The target is a putative transcriptional regulator from Streptococcus merionis, and the sequence used here may be only one domain of it. The binder is a nanobody, a single antibody domain that meets its target mainly through three loops, CDR1, CDR2 and CDR3. All structures and all binding effects described here are computed predictions; none has been measured.

Target sequence: MKKENLTTFIASRIRTLRKEKRYSQEKLAVDSGLDPRYVNKFENGRYNARLETIDKLLETLETSYSEFFQFDLQINQRELNQLLQILSEMPEEEQHEKLKAILTLLKS

Starting nanobody sequence: QVQLVESGGGSVQAGGSLRLSCAASGSISSFRRIGWYRQAPGKQRELVAAIFRDGTTAYADFVKGRFTISRDNAKNTVYLQMNSLKPEDTAVYYCKASRLSPYDYREYVRYWGQGTQVTVSS

Computed backbone of the complex, before any changes:
């Protein structure tokens, strides 16, 4: 029985990313310099991980904090990700101008 | 922005030793993880060893005990001491360094060296 909290969320995200990158639980742990059973125990709710340990897992998975902590934004929509990337590369004043134009377009 | 240059490869008899070096053109203290990977002909590139910023080390199962990774931040160099070499260790060895973008934590930045050949004769 798993509680819905930050630890459960982090464990679920680790499991998802690990599977996407085709790591076994043991390989991810070993490649992160952890006990071979660590990831299995963590994903099954047996540990409250230190933040430094989570950082090592993310470094091994080569996953940014932005990518890891994405919440239900439908971020797998390719065009939305491209738009966000383009906007983020602009100076802040230009970002505001472009966002206003986009909002006007969408309301018409 | 950062260049990584591997050296120390070569040919050696089984049971022998080699020390690989990975020299960086800039400071390595900002990288969160630096590692050695290898690729034999027809095989996928695989992790050999890694060292984290806090000094924690990781080794693939096949090399644990025989190889030692270390770093010298003053020389901007990471080393792989390879002892008790086997013919199976024959591969091109690559250095890799990675970190989060220092501005916004949105990107993971990676740098690879060009590789150095290690050949172990039986």
């Amino acid at each position: 029985m798993k509680k819905e909290n930050l630890t459960t969320f982090i464990a679920s995200r680790i499991r998802t990313l690990r599977k996407e990158k085709r790591y076994s639980q043991e390989k991810l742990a070993v490649d992160s310099g952890l006990d071979p059973r660590y990831v299995n125990k963590f994903e099954n709710g047996r540990y409250n991980a230190r933040l430094e340990t989570i950082d090592k897992l993310l470094e091994t998975l080569e996953t940014s904090y932005s990518e890891f902590f994405q919440f239900d934004l439908q971020i797998n929509q390719r065009e939305l990700n491209q738009l966000l990337q383009i906007l983020s590369e602009m100076p802040e004043e230009e970002q505001h101008e472009k966002l206003k134009a986009i909002l006007t377009l969408l309301k018409s | 922005q950062v260049q990584l240059v591997e050296s120390g490869g070569g040919s050696v008899q089984a049971g022998g030793s080699l020390r690989l070096s990975c020299a960086a053109s800039g400071s390595i203290s900002s990288f969160r993880r630096i590692g050695w990977y290898r690729q034999a002909p027809g095989k996928q590139r695989e992790l050999v060893a890694a060292i984290f910023r806090d000094g924690t080390t990781a080794y693939a199962d096949f090399v644990k005990g025989r190889f030692t990774i270390s770093r010298d931040n003053a020389k901007n160099t990471v080393y792989l001491q390879m002892n008790s070499l086997k013919p199976e260790d024959t591969a091109v060895y690559y250095c890799k360094a990675s970190r989060l973008s220092p501005y916004d934590y949105r990107e993971y930045v990676r740098y690879w060296g060009q590789g150095t050949q290690v050949t172990v004769s039986s």

Residues are counted straight along each chain, not by an antibody numbering scheme. In the model, the starting nanobody covers a largely helical surface of the target. Val30, Asp31 and Ser32 lie on one helical stretch, Asp55 to Thr60 on another, and Tyr65 and Ser66 on a third, with Gly33 and Glu62 to Ser64 in the connecting loops. The patch is rich in acid, with Lys56 as a basic exception. From CDR1, the binder's Arg32 forms salt bridges with Asp55 and Glu59 and a hydrogen bond to Tyr65, while the side chain of Arg33 hydrogen-bonds to the backbone of Asp31. From CDR2, Phe52 lies against Ser32, Lys56 and Glu59, Asp54 pairs with Lys56, and Ala58 sits on Asp31. From CDR3, Lys96 and Arg110 form salt bridges with Glu62, Tyr108 covers Glu59 and Glu62, and Tyr105 rests on Tyr65. This design is the first reference.

The first step combines three mutations: aspartate 54 to glutamate in CDR2, and arginine 106 to isoleucine and tyrosine 108 to lysine in CDR3. Asp54 pairs with the target's Lys56, Arg106 hydrogen-bonds through its backbone to Ser64 and leans on Ser66, and Tyr108 lies against Glu59 and Glu62. Computed binding goes down, and the reference stays as it is. Glu54 keeps the salt bridge, but Ile106 only grazes Gln85 and Lys108 holds no lasting contact. The loss probably lies in CDR3, though the three mutations cannot be separated.

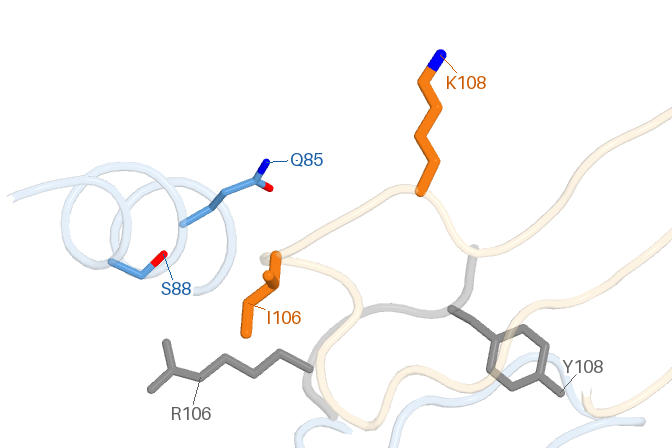
Close-up of arginine 106 to isoleucine and tyrosine 108 to lysine near the target's Gln85 and Ser88, with the old side chains in gray, the new ones in orange and the target's residues in blue. In every panel, a dashed line is a polar contact in that particular model; the discussion ignores those that don't recur across predictions.

The second step is a single mutation in CDR3, serine 98 to leucine. Ser98 has no lasting contact with the target. The variant is a better predicted binder, so leucine 98 is carried forward in a new reference. Leu98 now rests against Glu59, and the backbone of Arg106 hydrogen-bonds with the backbones of Tyr65 and Ser66. Leucine's larger nonpolar side chain can probably cover the carbon chain of Glu59 in a way that serine cannot.

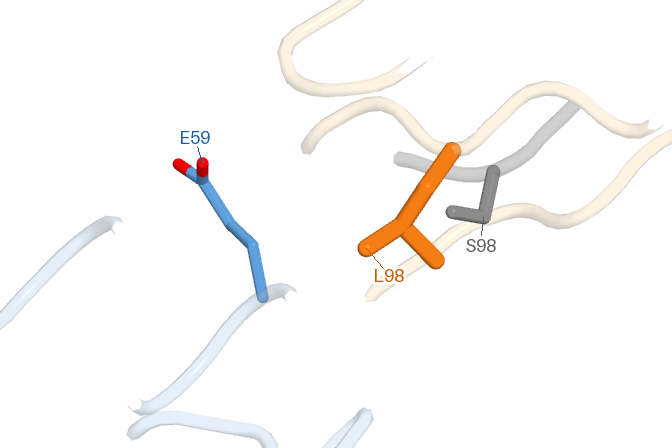
Close-up of serine 98 to leucine beside the target's Glu59.

Next comes arginine 110 to lysine, near the end of CDR3. In the reference, Arg110 forms a salt bridge with Glu62 and its side chain also hydrogen-bonds to that residue's backbone. Predicted affinity is about the same, and the mutation is not carried forward. Lys110 keeps the salt bridge but not the hydrogen bond to the backbone. The likely reason for the small effect is that the positive charge facing Glu62 is preserved.

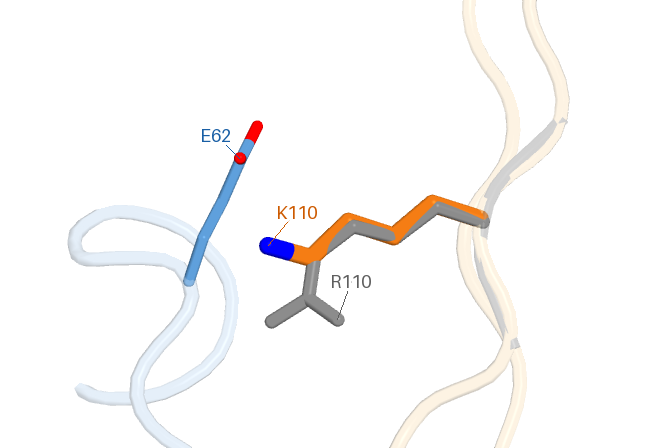
Close-up of arginine 110 to lysine beside the target's Glu62.

The following step changes three CDR3 residues: lysine 96 to glycine, glutamate 107 to glycine and tyrosine 108 to glutamine. Lys96 forms a salt bridge with Glu62, and Glu107 hydrogen-bonds to Ser66. Tyr108 spreads over Glu59, Glu62, Thr63 and Ser64, and its side chain hydrogen-bonds to the backbone of Thr63. Computed binding drops sharply, and the reference stands. The model gives no trustworthy placement for the variant, so its new contacts cannot be read. Losing a charge partner for Glu62 and a large aromatic side chain together may well contribute.

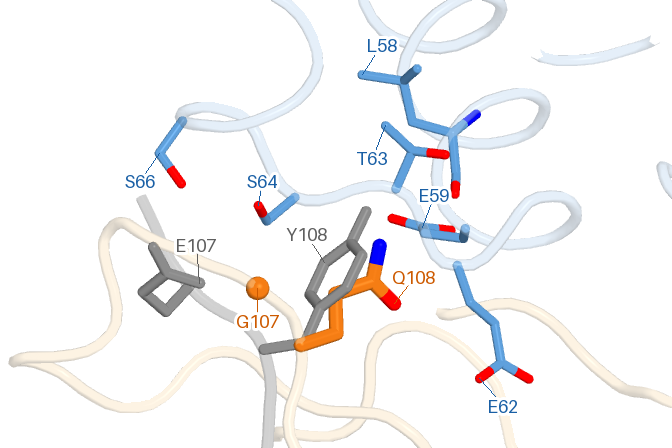
Close-up of tyrosine 108 to glutamine and glutamate 107 to glycine, laid onto the earlier design's pose, with target residues including Glu59, Glu62, Thr63 and Ser66.

Three mutations are then tried across two loops: alanine 58 to valine in CDR2, and lysine 96 to arginine and arginine 106 to histidine in CDR3. Ala58 sits on Asp31, Lys96 pairs with Glu62, and Arg106 bonds backbone to backbone with Tyr65 and Ser66. The result is a poorer predicted binder, and none of the three is kept. Val58 still touches Asp31, Arg96 still pairs with Glu62, and His106 keeps the backbone bonds while its side chain gains contact with Tyr65 and Ser66. Elsewhere, however, Arg33 loses its hydrogen bond to the backbone of Asp31. Valine's extra bulk near Asp31 might be involved, but the data do not isolate it.

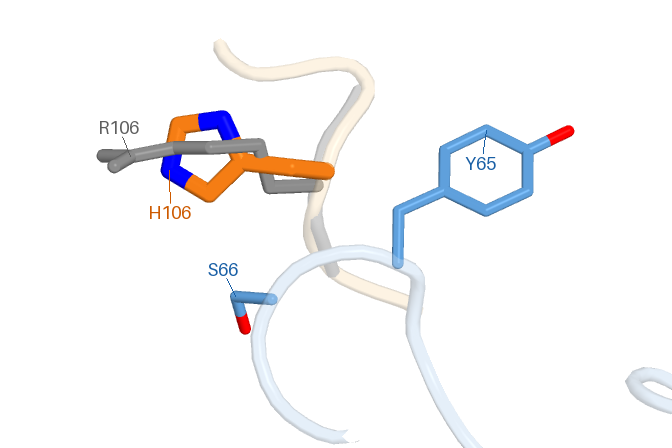
Close-up of arginine 106 to histidine beside the target's Tyr65 and Ser66.

Position 58 is now changed by itself, from alanine to glycine. Ala58 rests on Asp31. Predicted affinity decreases, and alanine stays in the reference. Gly58 merely skims Val30, Asp31 and Gly33, and Arg33 again loses its hydrogen bond to the backbone of Asp31. Glycine has no side chain to fill the space that alanine's methyl group occupies, which plausibly accounts for the loss.

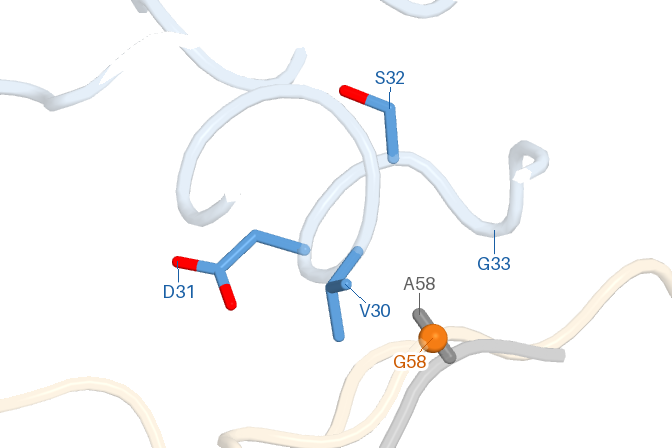
Close-up of alanine 58 to glycine near the target's Val30, Asp31, Ser32 and Gly33.

The next step joins arginine 53 to serine and alanine 58 to glycine, both in CDR2, with leucine 98 to serine in CDR3. Arg53 has no lasting contact, Ala58 sits on Asp31, and Leu98 rests against Glu59. Computed binding falls by a large margin, and the reference is unchanged. No reliable arrangement emerges for the variant, so its contacts say nothing about the cause. Two of the changes remove nonpolar contacts, a likely part of the loss, but their shares remain unknown.

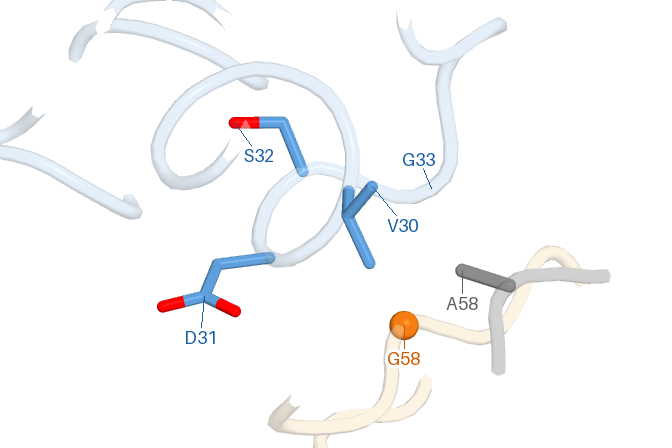
Close-up of alanine 58 to glycine, from the variant that also changes positions 53 and 98, near the target's Val30, Asp31, Ser32 and Gly33.

Two CDR1 mutations, arginine 32 to glutamine and arginine 33 to tyrosine, are then combined with alanine 58 to lysine in CDR2. Arg32 forms salt bridges with Asp55 and Glu59. Arg33 hydrogen-bonds to the backbone of Asp31 and lies over Glu59 and Thr60, and Ala58 sits on Asp31. The variant is a far poorer predicted binder, and nothing is carried forward. Its placement is too uncertain to show new contacts. Removing two positive charges from an acidic surface is a reasonable suspect, and lysine 58 evidently does not make up for them.

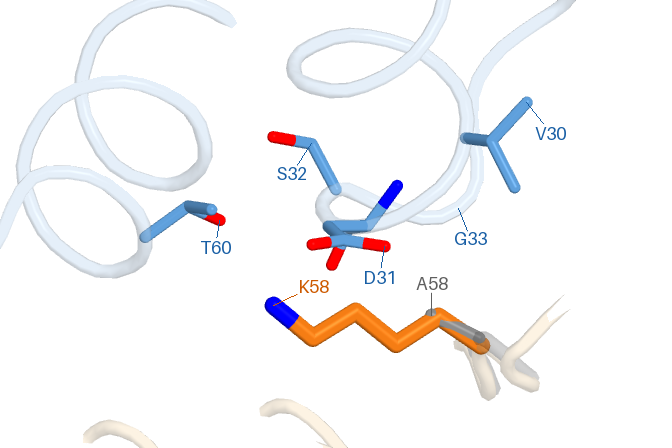
Close-up of alanine 58 to lysine, laid onto the earlier design's pose, with the target's Val30, Asp31, Ser32, Gly33 and Thr60.

Serine 101 to asparagine follows, alone, in CDR3. Ser101 makes no lasting contact with the target. Computed binding barely moves, and serine is retained. Asn101 makes no lasting contact either, which fits the flat result: one small polar residue replaces another away from the interface.

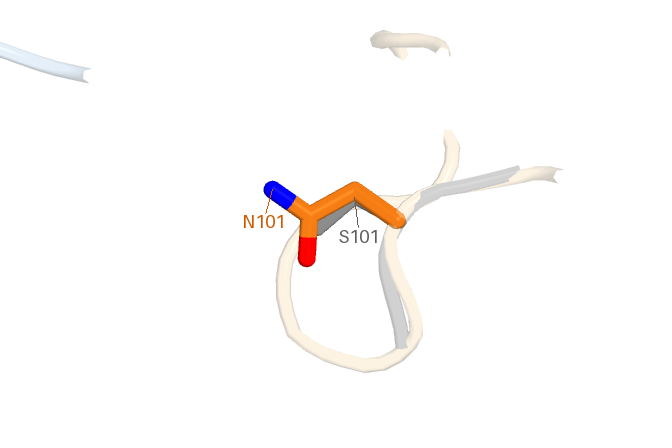
Close-up of serine 101 to asparagine, with no target residue near enough to be drawn.

The next variant carries threonine 56 to glycine in CDR2, with leucine 100 to serine and tyrosine 108 to arginine in CDR3. Thr56 touches Gly33 and Lys56 and hydrogen-bonds to Lys56, Leu100 lies on Tyr65, and Tyr108 covers the stretch from Glu59 to Ser64. Predicted affinity decreases greatly, and the reference holds. Gly56 and Ser100 have no lasting contacts, while Arg108 turns to Tyr65, resting on it and hydrogen-bonding to it. The variant gives up contacts at all three positions, which probably matters more than any one of them can be shown to.

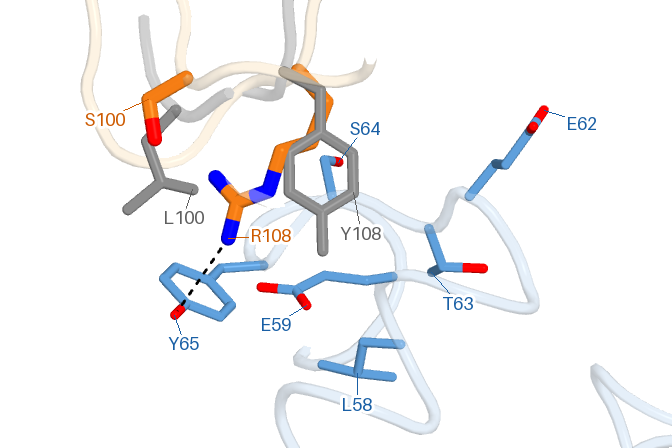
Close-up of tyrosine 108 to arginine and leucine 100 to serine, with target residues including Glu59, Glu62, Thr63 and Tyr65.

Another triple change brings isoleucine 34 to threonine in CDR1 together with arginine 99 to leucine and arginine 110 to lysine in CDR3. Neither Ile34 nor Arg99 has a lasting contact, while Arg110 pairs with Glu62 and hydrogen-bonds to its backbone. Computed binding goes up, and all three mutations join leucine 98 in the new reference. Thr34 and Leu99 still have no lasting contact, and Lys110 keeps only the salt bridge. The contacts do not explain the gain. Lysine 110 made little difference alone, so the benefit may come from position 34, position 99 or the combination.

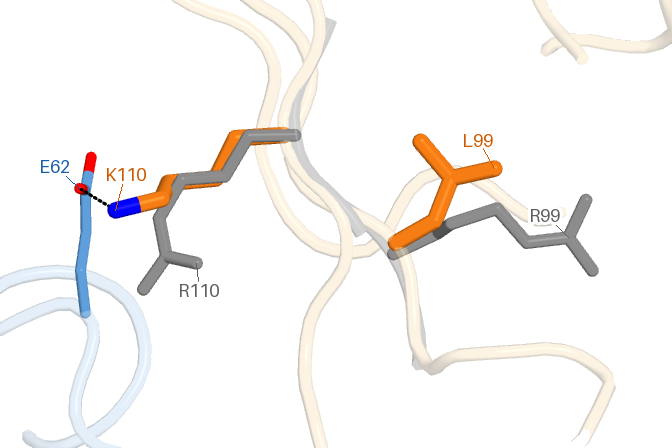
Close-up of arginine 110 to lysine and arginine 99 to leucine, with the target's Glu62 drawn.

From this reference, aspartate 54 to tyrosine in CDR2 is combined with leucine 98 to phenylalanine and glutamate 107 to glutamine in CDR3. Asp54 pairs with Lys56, Leu98 rests on Glu59, and Glu107 hydrogen-bonds to Ser64 and Ser66. The variant is a much poorer predicted binder, and the reference remains. Tyr54 moves against Glu52, Phe98 touches both Glu59 and Glu62, and Gln107 has no lasting contact. The backbone bonds from Arg106 also disappear. Loss of the charge pair with Lys56 is one likely contributor, but phenylalanine 98 cannot be judged separately.

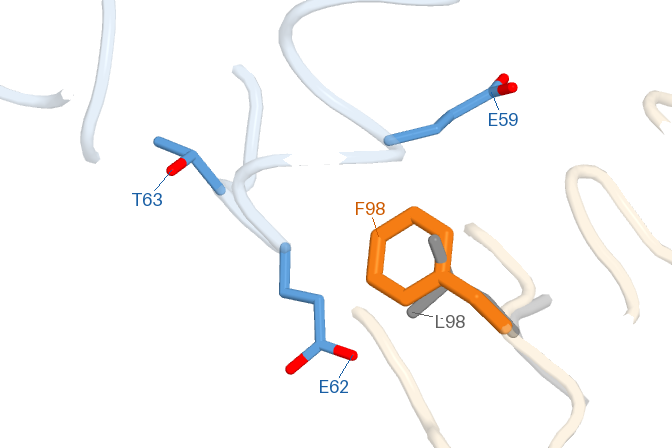
Close-up of leucine 98 to phenylalanine near the target's Glu59, Glu62 and Thr63.

Arginine 32 to histidine is the next single mutation, in CDR1. Arg32 forms salt bridges with Asp55 and Glu59 and lies along Glu59. Computed binding drops steeply, and arginine stays. His32 scarcely reaches Glu59, and the separate salt bridge between Asp54 and Lys56 is lost as well. Histidine is shorter and usually carries little positive charge, so it is probably a weak substitute between two acids.

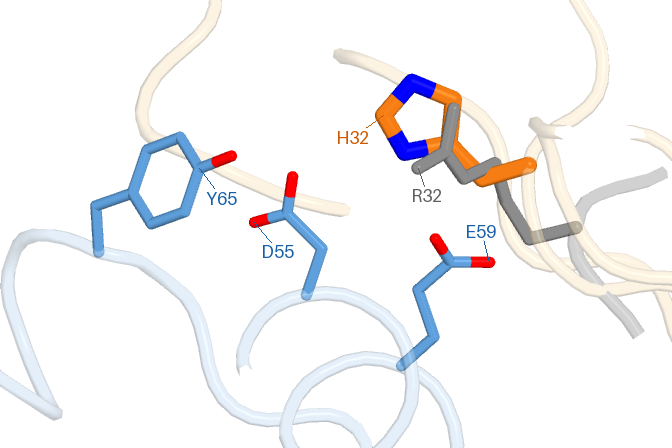
Close-up of arginine 32 to histidine near the target's Asp55, Glu59 and Tyr65.

Leucine 98 to alanine tests the CDR3 position that rests on Glu59. Predicted affinity falls heavily, and leucine is retained. Ala98 has no lasting contact; Leu100 now touches Ser64 and Tyr65, but the backbone bonds from Arg106 to Tyr65 and Ser66 are gone. Alanine is nonpolar too, so the likely problem is its smaller size.

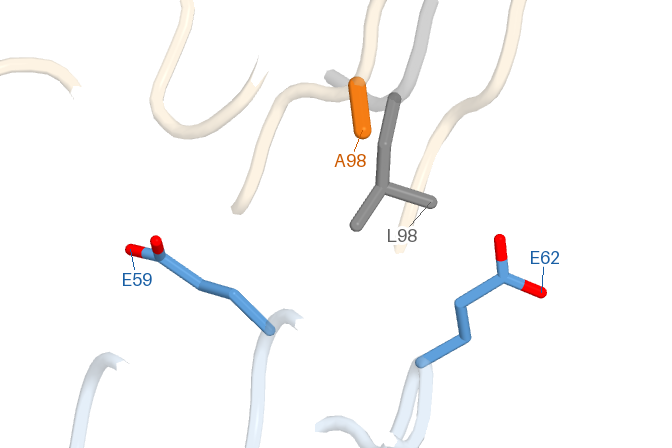
Close-up of leucine 98 to alanine near the target's Glu59 and Glu62.

The same stretch of CDR3 then takes leucine 98 to serine, leucine 99 to glutamine and serine 101 to asparagine. Leu98 rests on Glu59, whereas Leu99 and Ser101 have no lasting contacts. The outcome is a far poorer predicted binder, and the reference is kept. Ser98 hydrogen-bonds to Glu59, Gln99 just brushes it, and Asn101 stays clear of the target, while Arg32 loses its salt bridge with Glu59. The new polar contact evidently does not compensate for what is lost, though positions 98 and 99 change together.

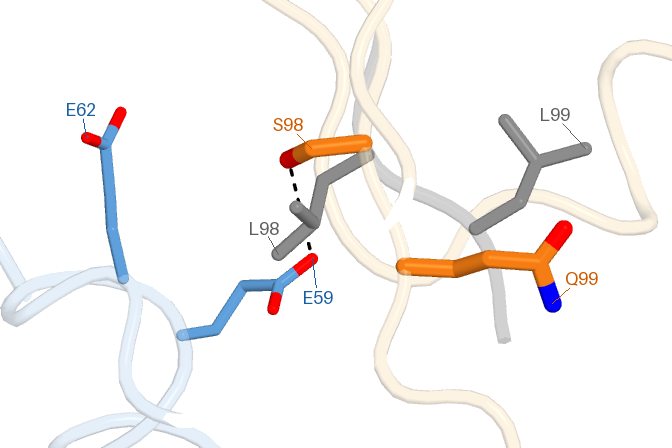
Close-up of leucine 98 to serine and leucine 99 to glutamine near the target's Glu59 and Glu62.

Arginine 33 to histidine in CDR1 is next joined to phenylalanine 52 to histidine and tyrosine 59 to serine in CDR2. Arg33 hydrogen-bonds to the backbone of Asp31 and covers Glu59 and Thr60, Phe52 lies on Ser32, Lys56 and Glu59, and Tyr59 only skirts Val30. Computed binding declines severely, and none of the mutations is adopted. His33 keeps contact with Glu59 alone, His52 touches Ser32 and Lys56 and hydrogen-bonds to Glu59, and Ser59 still skirts Val30. The lost contacts of Arg33 are a plausible cause, but not an isolated one.

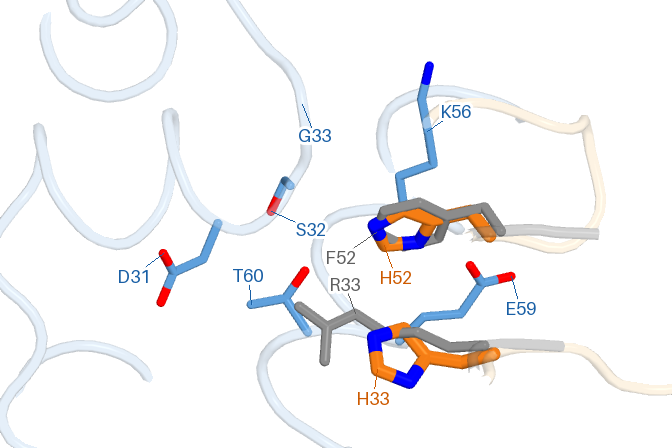
Close-up of phenylalanine 52 to histidine and arginine 33 to histidine, with target residues including Asp31, Ser32, Lys56 and Glu59.

Arginine 32 is now changed alone to glutamine. It forms salt bridges with Asp55 and Glu59 and lies along Glu59. The variant is a poorer predicted binder, and arginine remains in the reference. Gln32 still hydrogen-bonds to Glu59 and rests against it, but both salt bridges are gone. Glutamine is polar but uncharged, which probably explains why it replaces arginine only in part.

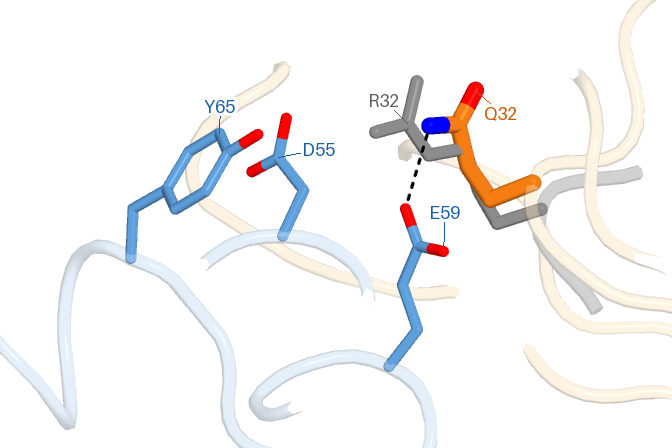
Close-up of arginine 32 to glutamine near the target's Asp55, Glu59 and Tyr65.

The best design overall is therefore the reference carrying threonine 34, leucine 98, leucine 99 and lysine 110. It is a far better predicted binder than the starting nanobody, and the model places its interface with moderate confidence.

Final nanobody sequence: QVQLVESGGGSVQAGGSLRLSCAASGSISSFRRTGWYRQAPGKQRELVAAIFRDGTTAYADFVKGRFTISRDNAKNTVYLQMNSLKPEDTAVYYCKALLLSPYDYREYVKYWGQGTQVTVSS

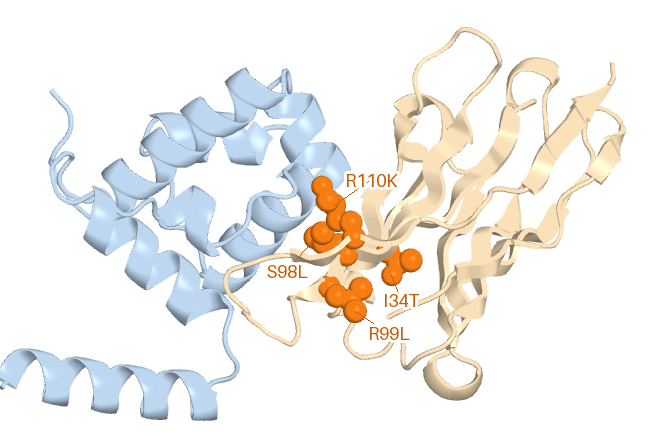
The whole final complex, with the target in pale blue, the binder in pale orange and the side chains that differ from the starting design as orange spheres.

Taken together, the predictions favor a binder that answers this acidic surface with well-placed positive charge. Position 32 carries the clearest demand: arginine reaches Asp55 and Glu59, glutamine alone is worse and histidine alone much worse. Position 110 needs a positive charge facing Glu62, and arginine and lysine serve about equally there. Lysine 96 meets the same glutamate, but its replacements were tried only in company. Arginine 33 also appears worth keeping for its contacts with Asp31, Glu59 and Thr60, with the same reservation.

Position 98 wants a nonpolar side chain of leucine's size over Glu59. Serine and alanine are too small by these predictions, and phenylalanine remains unresolved. Position 58 favors alanine on Asp31: glycine alone is worse, and variants with valine or lysine there also lose ground, though alongside other changes. At 108, tyrosine covers Glu59 to Ser64, and every variant with lysine, glutamine or arginine there is worse, again never alone. Aspartate 54 suits Lys56, the basic exception in the patch, and threonine 56 and phenylalanine 52 add contacts around it that seem prudent to preserve. So do the hydrogen bonds of Arg106 and Glu107 to the stretch from Ser64 to Ser66.

What to avoid, then, is removing positive charge opposite Asp55, Glu59 and Glu62, shrinking the side chain at 98, or trading tyrosine 108 for a polar or charged residue. Serine 101 tolerates asparagine, with little to gain. The gain that came with threonine 34 and leucine 99 is a reminder that residues without lasting target contact can accompany better predicted binding for reasons the contacts do not reveal.